# Reading a minibinder against Cu-Zn superoxide dismutase, swap by swap

The target is superoxide dismutase [Cu-Zn] from Pseudomonadota.

Target sequence: MKQLAIGLAVLGLMAGCASNTGSTARTADSAMAASAVLAPKSGSTVQGSVKLVQQGDNRVAMAVDISGLPANGMFGFHVHEKGDCSSPDGNSAGGHFNPTGQQHGDPRSGAHHAGDIPMLQSDANGKAVGSIVLSGVTLTPGPTSLVGHALIVHAGKDDYKTQPTGNSGGRIACGVIVAN

Starting binder: QEYIKKLVYETKNYKLYLVKDDGMFYMVIYDKNKKLYILTITIYKEKEIEKKEELFKKIIKLLEQ

Here is the predicted structure of the unmutated complex.
């Protein structure tokens, strides 16, 4: 059955009246949204959630809600190639997701990995909450799809220059990006 | 934190590095003219380093043409 390519998420709120048949029509475009649950790694207290929504052909909106960070800090944040958070240190996720073979960089300007994300910034309560739009990536199938890869929070700052990791340090949270 | 960056091959316009970082190995090409790194891959098996190095040397030779 062919589906309209409509992101029905905008109107789903009016459907509260549709008793049991209100299986929300998250259509054949279910790959248009994804999420990750971040669990602590390397003995940290860092945890949270990330919500992702496709916003065009090569744009993904990402909303983060992460807690348990050191207060008033900055932390490397990347998509890693393997969707495998099983190891205690997060190293099972492998290296940065980099299907195009580009250098590590600041994703807001210049060359960067598909998996490069602006650093997380924690407040006085050790929380990082916010949203960004990533370019050059998708939630739909393809070589730059984020689905099935792992998000990792690093212990240190991303300098946006040191190849290939930005000298971001060890891994303190990990979660697999799964389609909704 | 164990970061090691080793120059393993160099031509007129390119440098090839082997990088060890946080328990992973990487092969990285630097373009001297553009002053940026143009190709990076992760090497998951240490035994594959020599094979990947030879592949990347071939890529650099093609880029020099």
């Amino acid at each position: 059955m062919k589906q309209l390519a409509i992101g029905l998420a905008v109107l789903g709120l009016m459907a509260g009246c549709a008793s049991n048949t209100g299986s929300t029509a998250r259509t054949a475009d279910s790959a248009m949204a994804a999420s990750a649950v971040l669990a602590p790694k390397s003995g940290s207290t860092v945890q949270g959630s990330v919500k992702l929504v496709q916003q065009g052909d090569n744009r993904v909106a990402m909303a983060v809600d992460i807690s348990g960070l050191p207060a008033n800090g900055m932390f490397g944040f990347h998509v890693h190639e393997k969707g495998d958070c099983s190891s205690p240190d997060g190293n099972s996720a492998g290296g940065h997701f980099n299907p195009t073979g580009q250098q590590h960089g600041d994703p807001r300007s210049g060359a960067h990995h598909a998996g490069d994300i602006p650093m997380l910034q924690s407040d006085a309560n050790g929380k990082a909450v916010g949203s960004i739009v990533l370019s050059g990536v998708t939630l739909t199938p393809g070589p730059t799809s984020l689905v099935g890869h792992a998000l990792i929070v690093h212990a240190g700052k991303d300098d946006y220059k040191t190849q290939p990791t930005g000298n971001s340090g060890g891994r303190i949270a990990c979660g697999v990006i799964v389609a909704n | 934190q164990e970061y090691i960056k080793k120059l393993v091959y160099e031509t007129k316009n390119y440098k090839l590095y082997l990088v060890k970082d946080d328990g992973m190995f990487y092969m990285v090409i630097y373009d001297k003219n553009k002053k940026l790194y143009i190709l990076t891959i992760t090497i998951y098996k240490e035994k594959e380093i020599e094979k990947k190095e030879e592949l990347f040397k071939k890529i650099i030779k093609l880029l020099e043409q």

All structures and binding effects here are computed, not measured.

## Q1N

The binder's Q1, a loop residue, rests against target G169. Is the mutant with the shorter asparagine predicted to be the better binder?

Result: No, predicted comparable, so the parent stays. N1 finds no lasting partner, while binder L39 loses its contact with target G101 and binder T40 its backbone hydrogen bond to target N98. None of these contacts seems essential.

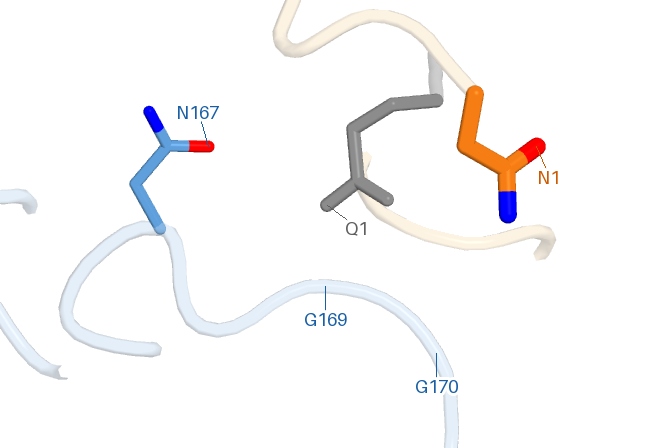
Q1N beside target N167, G169 and G170, with the old side chain gray, the new one orange and target residues blue. Only one of the repeated predictions is pictured each time, with dashes for its possible hydrogen bonds; only those that persist from model to model count as bonds in the text.

## M24F

On the binder's third strand, M24 lies against target N91 and G94. With phenylalanine here, would the binder be expected to hold on more firmly?

Result: No, about as firmly in the prediction, and methionine stays. F24 covers the same two residues, amid small gains and losses elsewhere. An aromatic ring can apparently stand in for the flexible methionine chain.

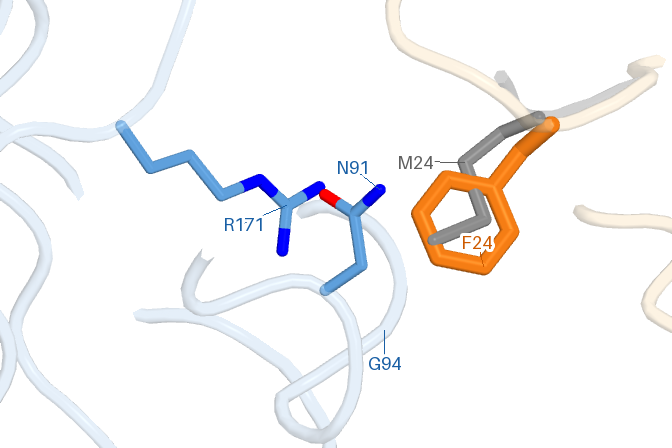
M24F near target N91, G94 and R171, with the old binder laid onto the new pose.

## I38L

I38, on the binder's fourth strand, only grazes target G101. Does a swap to its isomer leucine weaken predicted binding?

Result: Not weaker, just equivalent in the model, and the parent is retained. L38 is equally peripheral. Binder Q1 gains a hydrogen bond to the backbone of target G170, while binder L39 and T40 lose their contacts with target G101 and N98.

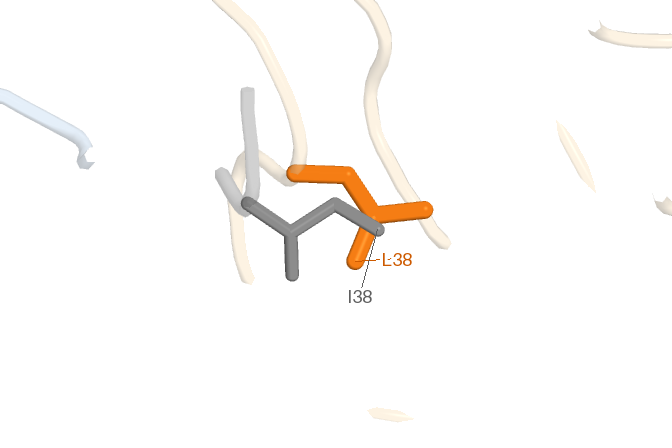
I38L, with no target residue close enough to be drawn.

## M24Y

Tyrosine brings a ring and a hydroxyl to the spot where binder M24 meets target N91 and G94. Is this mutant predicted to improve on the parent?

Result: No, roughly equal, so it is set aside. Y24 keeps both contacts and adds a hydrogen bond to the N91 backbone. That bond may do little more than replace one to water.

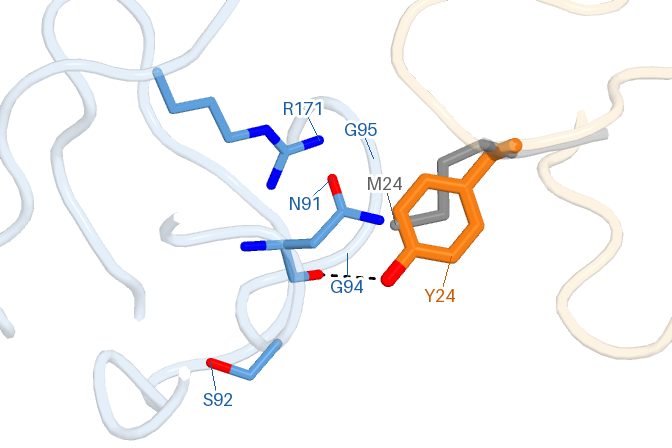
M24Y among target N91, S92, G94, G95 and R171.

## M24S

Serine puts a small polar group in place of binder M24, which spans target N91 and G94. Is M24S predicted to be the better binder?

Result: No, predicted worse, and M24 remains. The mutant cannot be placed reliably on the target, so its contacts are unknown. Since methionine, phenylalanine and tyrosine all serve, serine is probably too short to cover this patch.

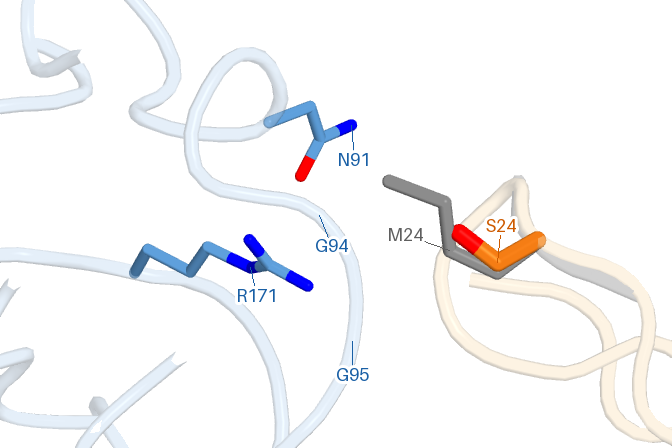
M24S laid onto the parent's pose, near target N91, G94, G95 and R171.

## D21Y

D21, on the binder's second strand, touches target T165 and hydrogen bonds to it. Would a tyrosine here give a firmer modelled hold?

Result: No, the predicted hold is less firm, and the swap is dropped. No trustworthy bound arrangement emerges. The bulky ring may be unable to reproduce the short carboxylate's hydrogen bond in the space available.

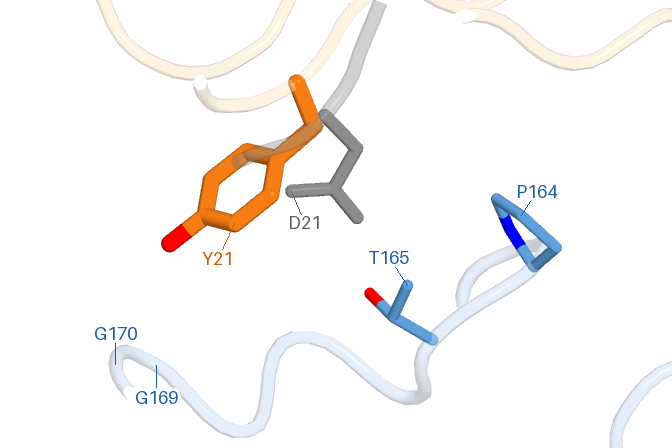
D21Y laid onto the parent's pose, near target P164, T165, G169 and G170.

## L39M

L39, on the binder's fourth strand, leans on target G101. Does the more flexible methionine make for a weaker predicted binder?

Result: Not weaker, simply equivalent by prediction, so leucine stays. M39 hardly reaches G101, and binder T40 loses its backbone bond to target N98. Again, these contacts look dispensable.

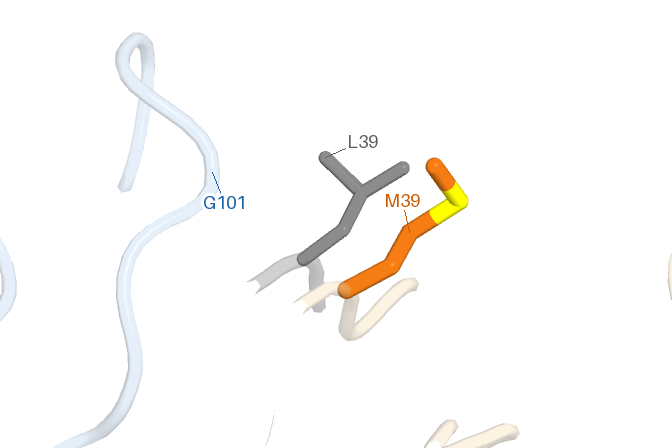
L39M next to target G101.

## L36F

L36, also on the binder's fourth strand, just brushes target Q103. Is the larger phenylalanine predicted to be an improvement?

Result: No, roughly equal, and the parent stands. F36 settles against target Q103 and A111, and binder T42 meets target G95. Losses elsewhere, including the salt bridge from binder D22 to target R171, may offset these gains.

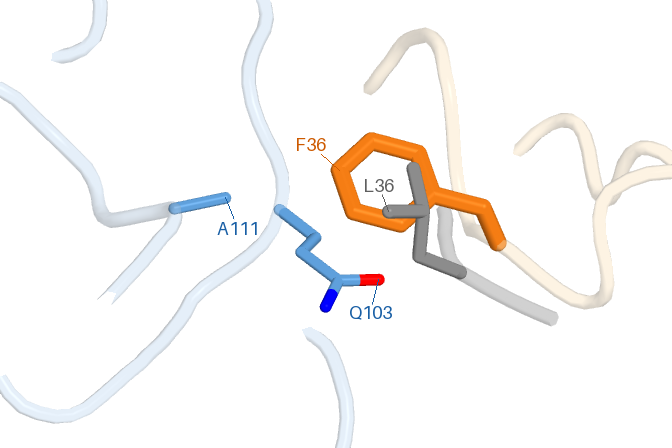
L36F beside target Q103 and A111.

## T40E

On the binder's fourth strand, T40 uses its backbone to hydrogen bond with target N98 and G101. Is the mutant with a longer, negatively charged glutamate predicted to bind better?

Result: Yes, predicted better, and T40E becomes the parent. E40 keeps the G101 bond, lies along target Q103 and Q163, and hydrogen bonds to target H113. The N98 bond and binder L39's contact with G101 disappear. The likely advantage is reach: glutamate carries an acceptor out to a histidine that threonine does not engage.

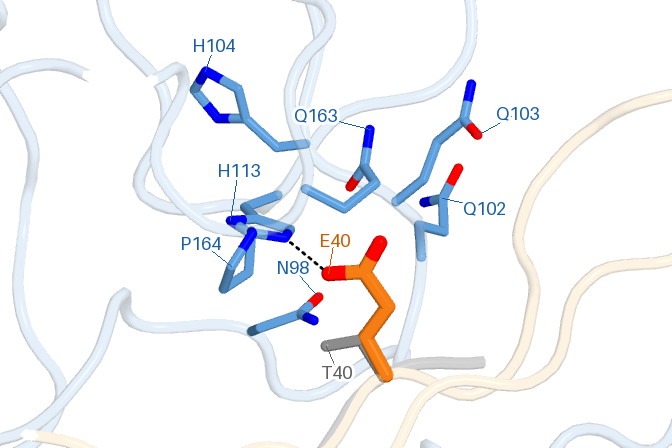
T40E among target N98, Q102, Q103, H104, H113, Q163 and P164.

## I4K

I4, on the binder's first strand, has no stable contact with the target. Would a positively charged lysine be expected to tighten the hold?

Result: No, the modelled hold is about as firm as before, and I4 is kept. K4 finds no partner on the target either, which probably explains the indifference.

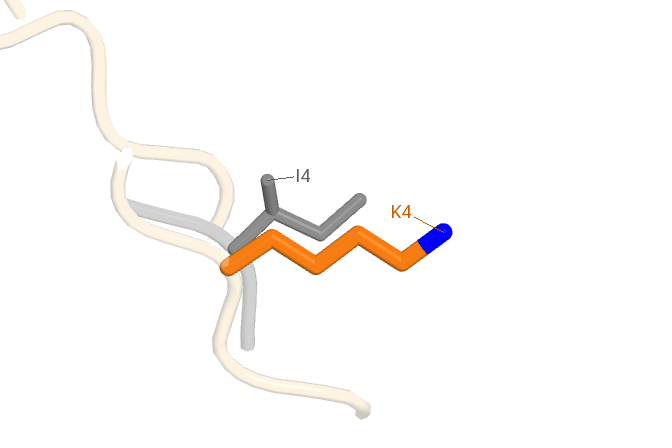
I4K, with no target residue near enough to show.

## Y44F

In the current parent, loop residue Y44 sits against target E81, K82 and G94, and hydrogen bonds to E81 and the backbone of target G95. Phenylalanine removes its hydroxyl. Does that weaken predicted binding?

Result: Not weaker; predicted stronger, in fact, making T40E+Y44F the parent. F44 keeps only the K82 and G94 contacts. Elsewhere, binder D22 now meets target G169 and G170, and binder V28 meets target P164, while binder E40 lets go of target G101, Q103 and Q163. Freed of the hydroxyl's bonding demands, the binder may seat itself more favorably.

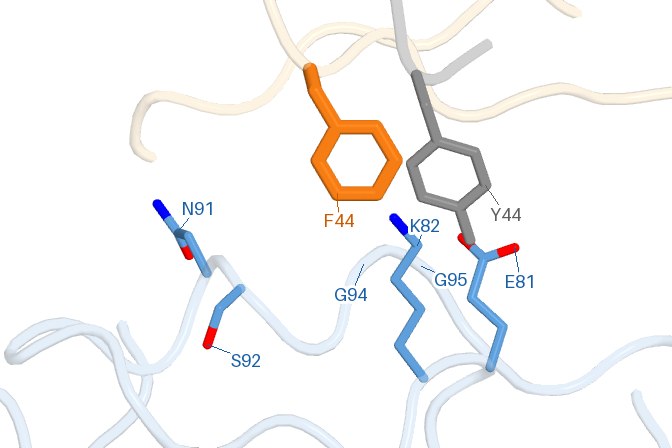
Y44F near target E81, K82, N91, S92, G94 and G95.

## Q1Y

In this parent, the binder's Q1 no longer touches the target consistently. Is a tyrosine at this end of the chain predicted to be an improvement?

Result: No, roughly equal, so glutamine stays. Y1 hydrogen bonds to target N167 and rests on N167 and G169. However, binder Y3 loses its packing against target Q163, and binder D22 leaves G169, suggesting an even trade.

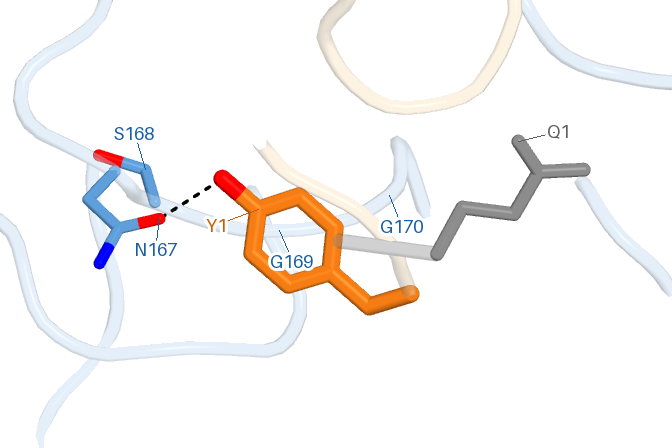
Q1Y beside target N167, S168, G169 and G170.

## D21L

Binder D21 still touches and hydrogen bonds to target T165. Leucine has a similar branched outline but is nonpolar. Is D21L predicted to be the better binder?

Result: No, predicted far worse, and aspartate stays. The mutant has no dependable placement on the target. Taken with D21Y, this suggests that the site needs a compact hydrogen-bonding group and that shape alone is not enough.

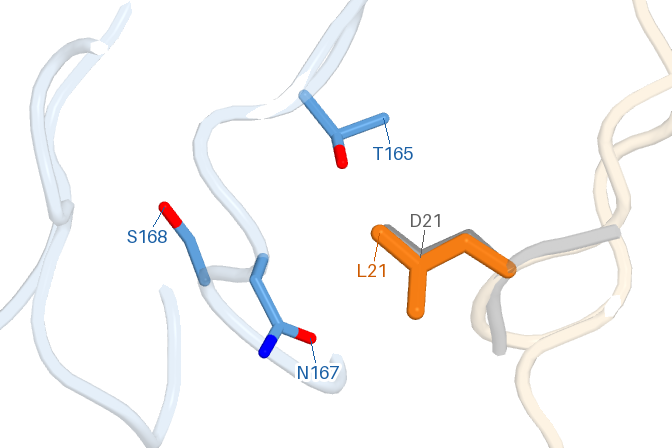
D21L laid onto the parent's pose, near target T165, N167 and S168.

## L36K

Binder L36 remains at the rim, in faint contact with target Q103. With lysine here, would the binder be expected to hold on more firmly?

Result: Yes, more firmly in the prediction, and T40E+Y44F+L36K becomes the parent. K36 also only skims Q103, so the contacts do not explain the gain. A charged side chain might simply suit this edge position better.

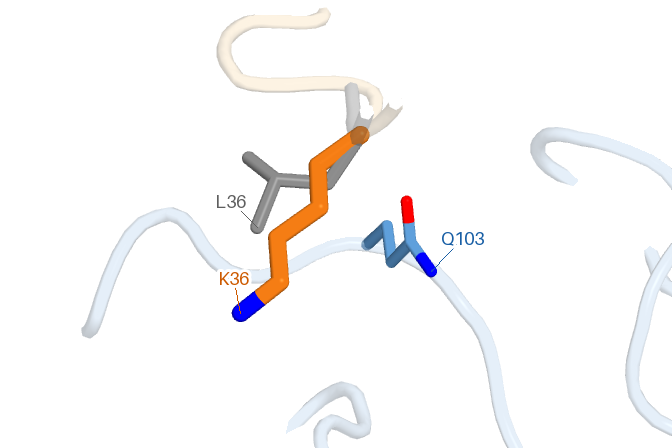
L36K next to target Q103.

## Y9E

Y9, on the binder's first strand, makes no persistent target contact. Does trading its ring for an acidic glutamate weaken predicted binding?

Result: Not weaker, just equivalent as modelled, and the swap is not kept. E9 likewise stays clear of the target, so its charge presumably matters little.

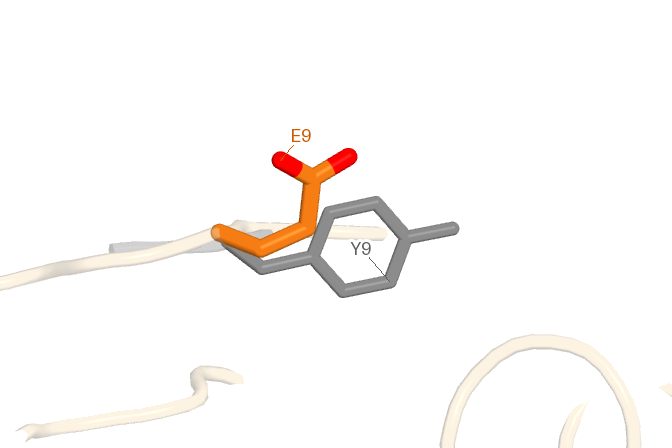
Y9E, with no target residue within drawing range.

## K58A

K58 lies in the binder's helix and does not engage the target. Is trimming it to alanine predicted to improve on the parent?

Result: No, roughly equal, and lysine remains. Alanine generally suits helices, but A58 forms no lasting target contact and seems to offer the interface nothing.

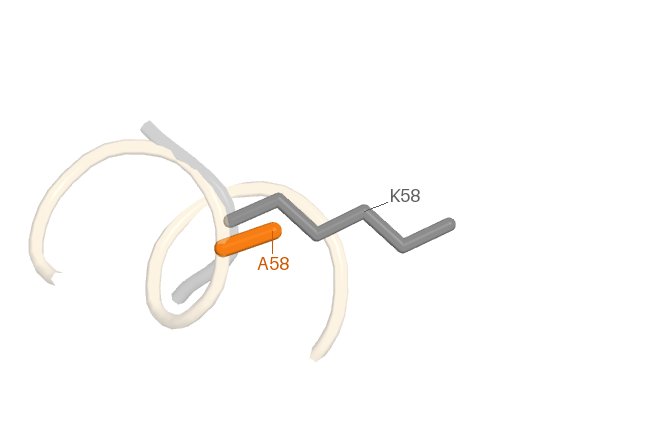
K58A, with no target residue close enough to appear.

## M24I

Binder M24 continues to cover target N91 and G94. Isoleucine is also hydrophobic, but branches next to the backbone. Does this swap make a weaker predicted binder?

Result: Yes, predicted far weaker, so methionine stays. I24 touches N91 but misses G94. With serine also unfavorable and both aromatics tolerated, the position appears to need reach as well as nonpolar surface.

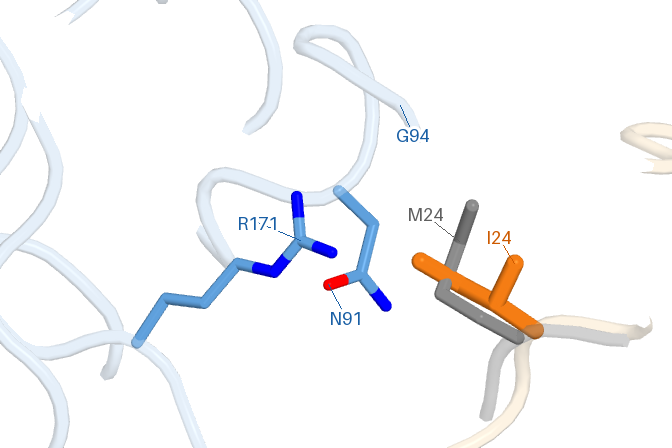
M24I near target N91, G94 and R171.

## The final design

The best design is L36K+T40E+Y44F, predicted to bind far better than the start, with a confidently modelled interface.

Final sequence: QEYIKKLVYETKNYKLYLVKDDGMFYMVIYDKNKKKYILEITIFKEKEIEKKEELFKKIIKLLEQ

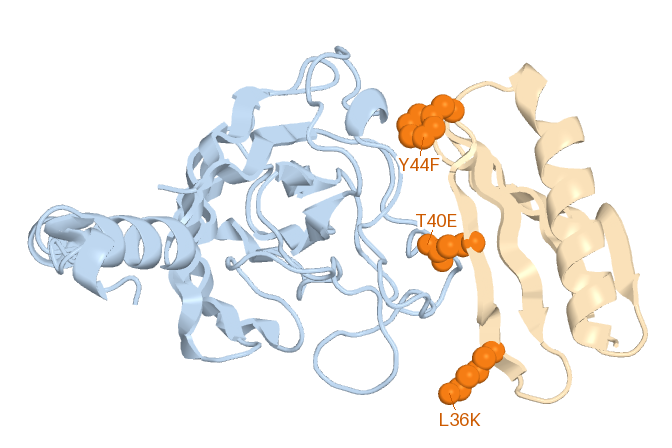
The whole final complex, with the target pale blue, the binder pale orange and the side chains of L36K+T40E+Y44F as orange spheres.

## What this target wants from a binder

The site consists mostly of target loops. Along target T162 to T165, the modelled interface uses binder Y3 and Y37 against Q163, and binder V19, Y26 and V28 against P164, though none of these is tested by a swap. Beside them, the predictions favor aspartate at binder position 21, hydrogen bonded to target T165.

Around target G94, they favor a long or aromatic side chain at binder position 24 (methionine, phenylalanine or tyrosine) and phenylalanine over tyrosine at 44, while binder T42 supplies hydrogen bonds to target E81 and G95. They also favor glutamate at binder position 40, reaching target H113, and lysine at 36, for reasons the contacts leave open.

The predictions argue against leucine or tyrosine at binder position 21, and serine or isoleucine at 24. The swaps tried at 1, 4, 9, 38, 39 and 58 make little difference, and an extra hydrogen bond does not by itself promise stronger predicted binding.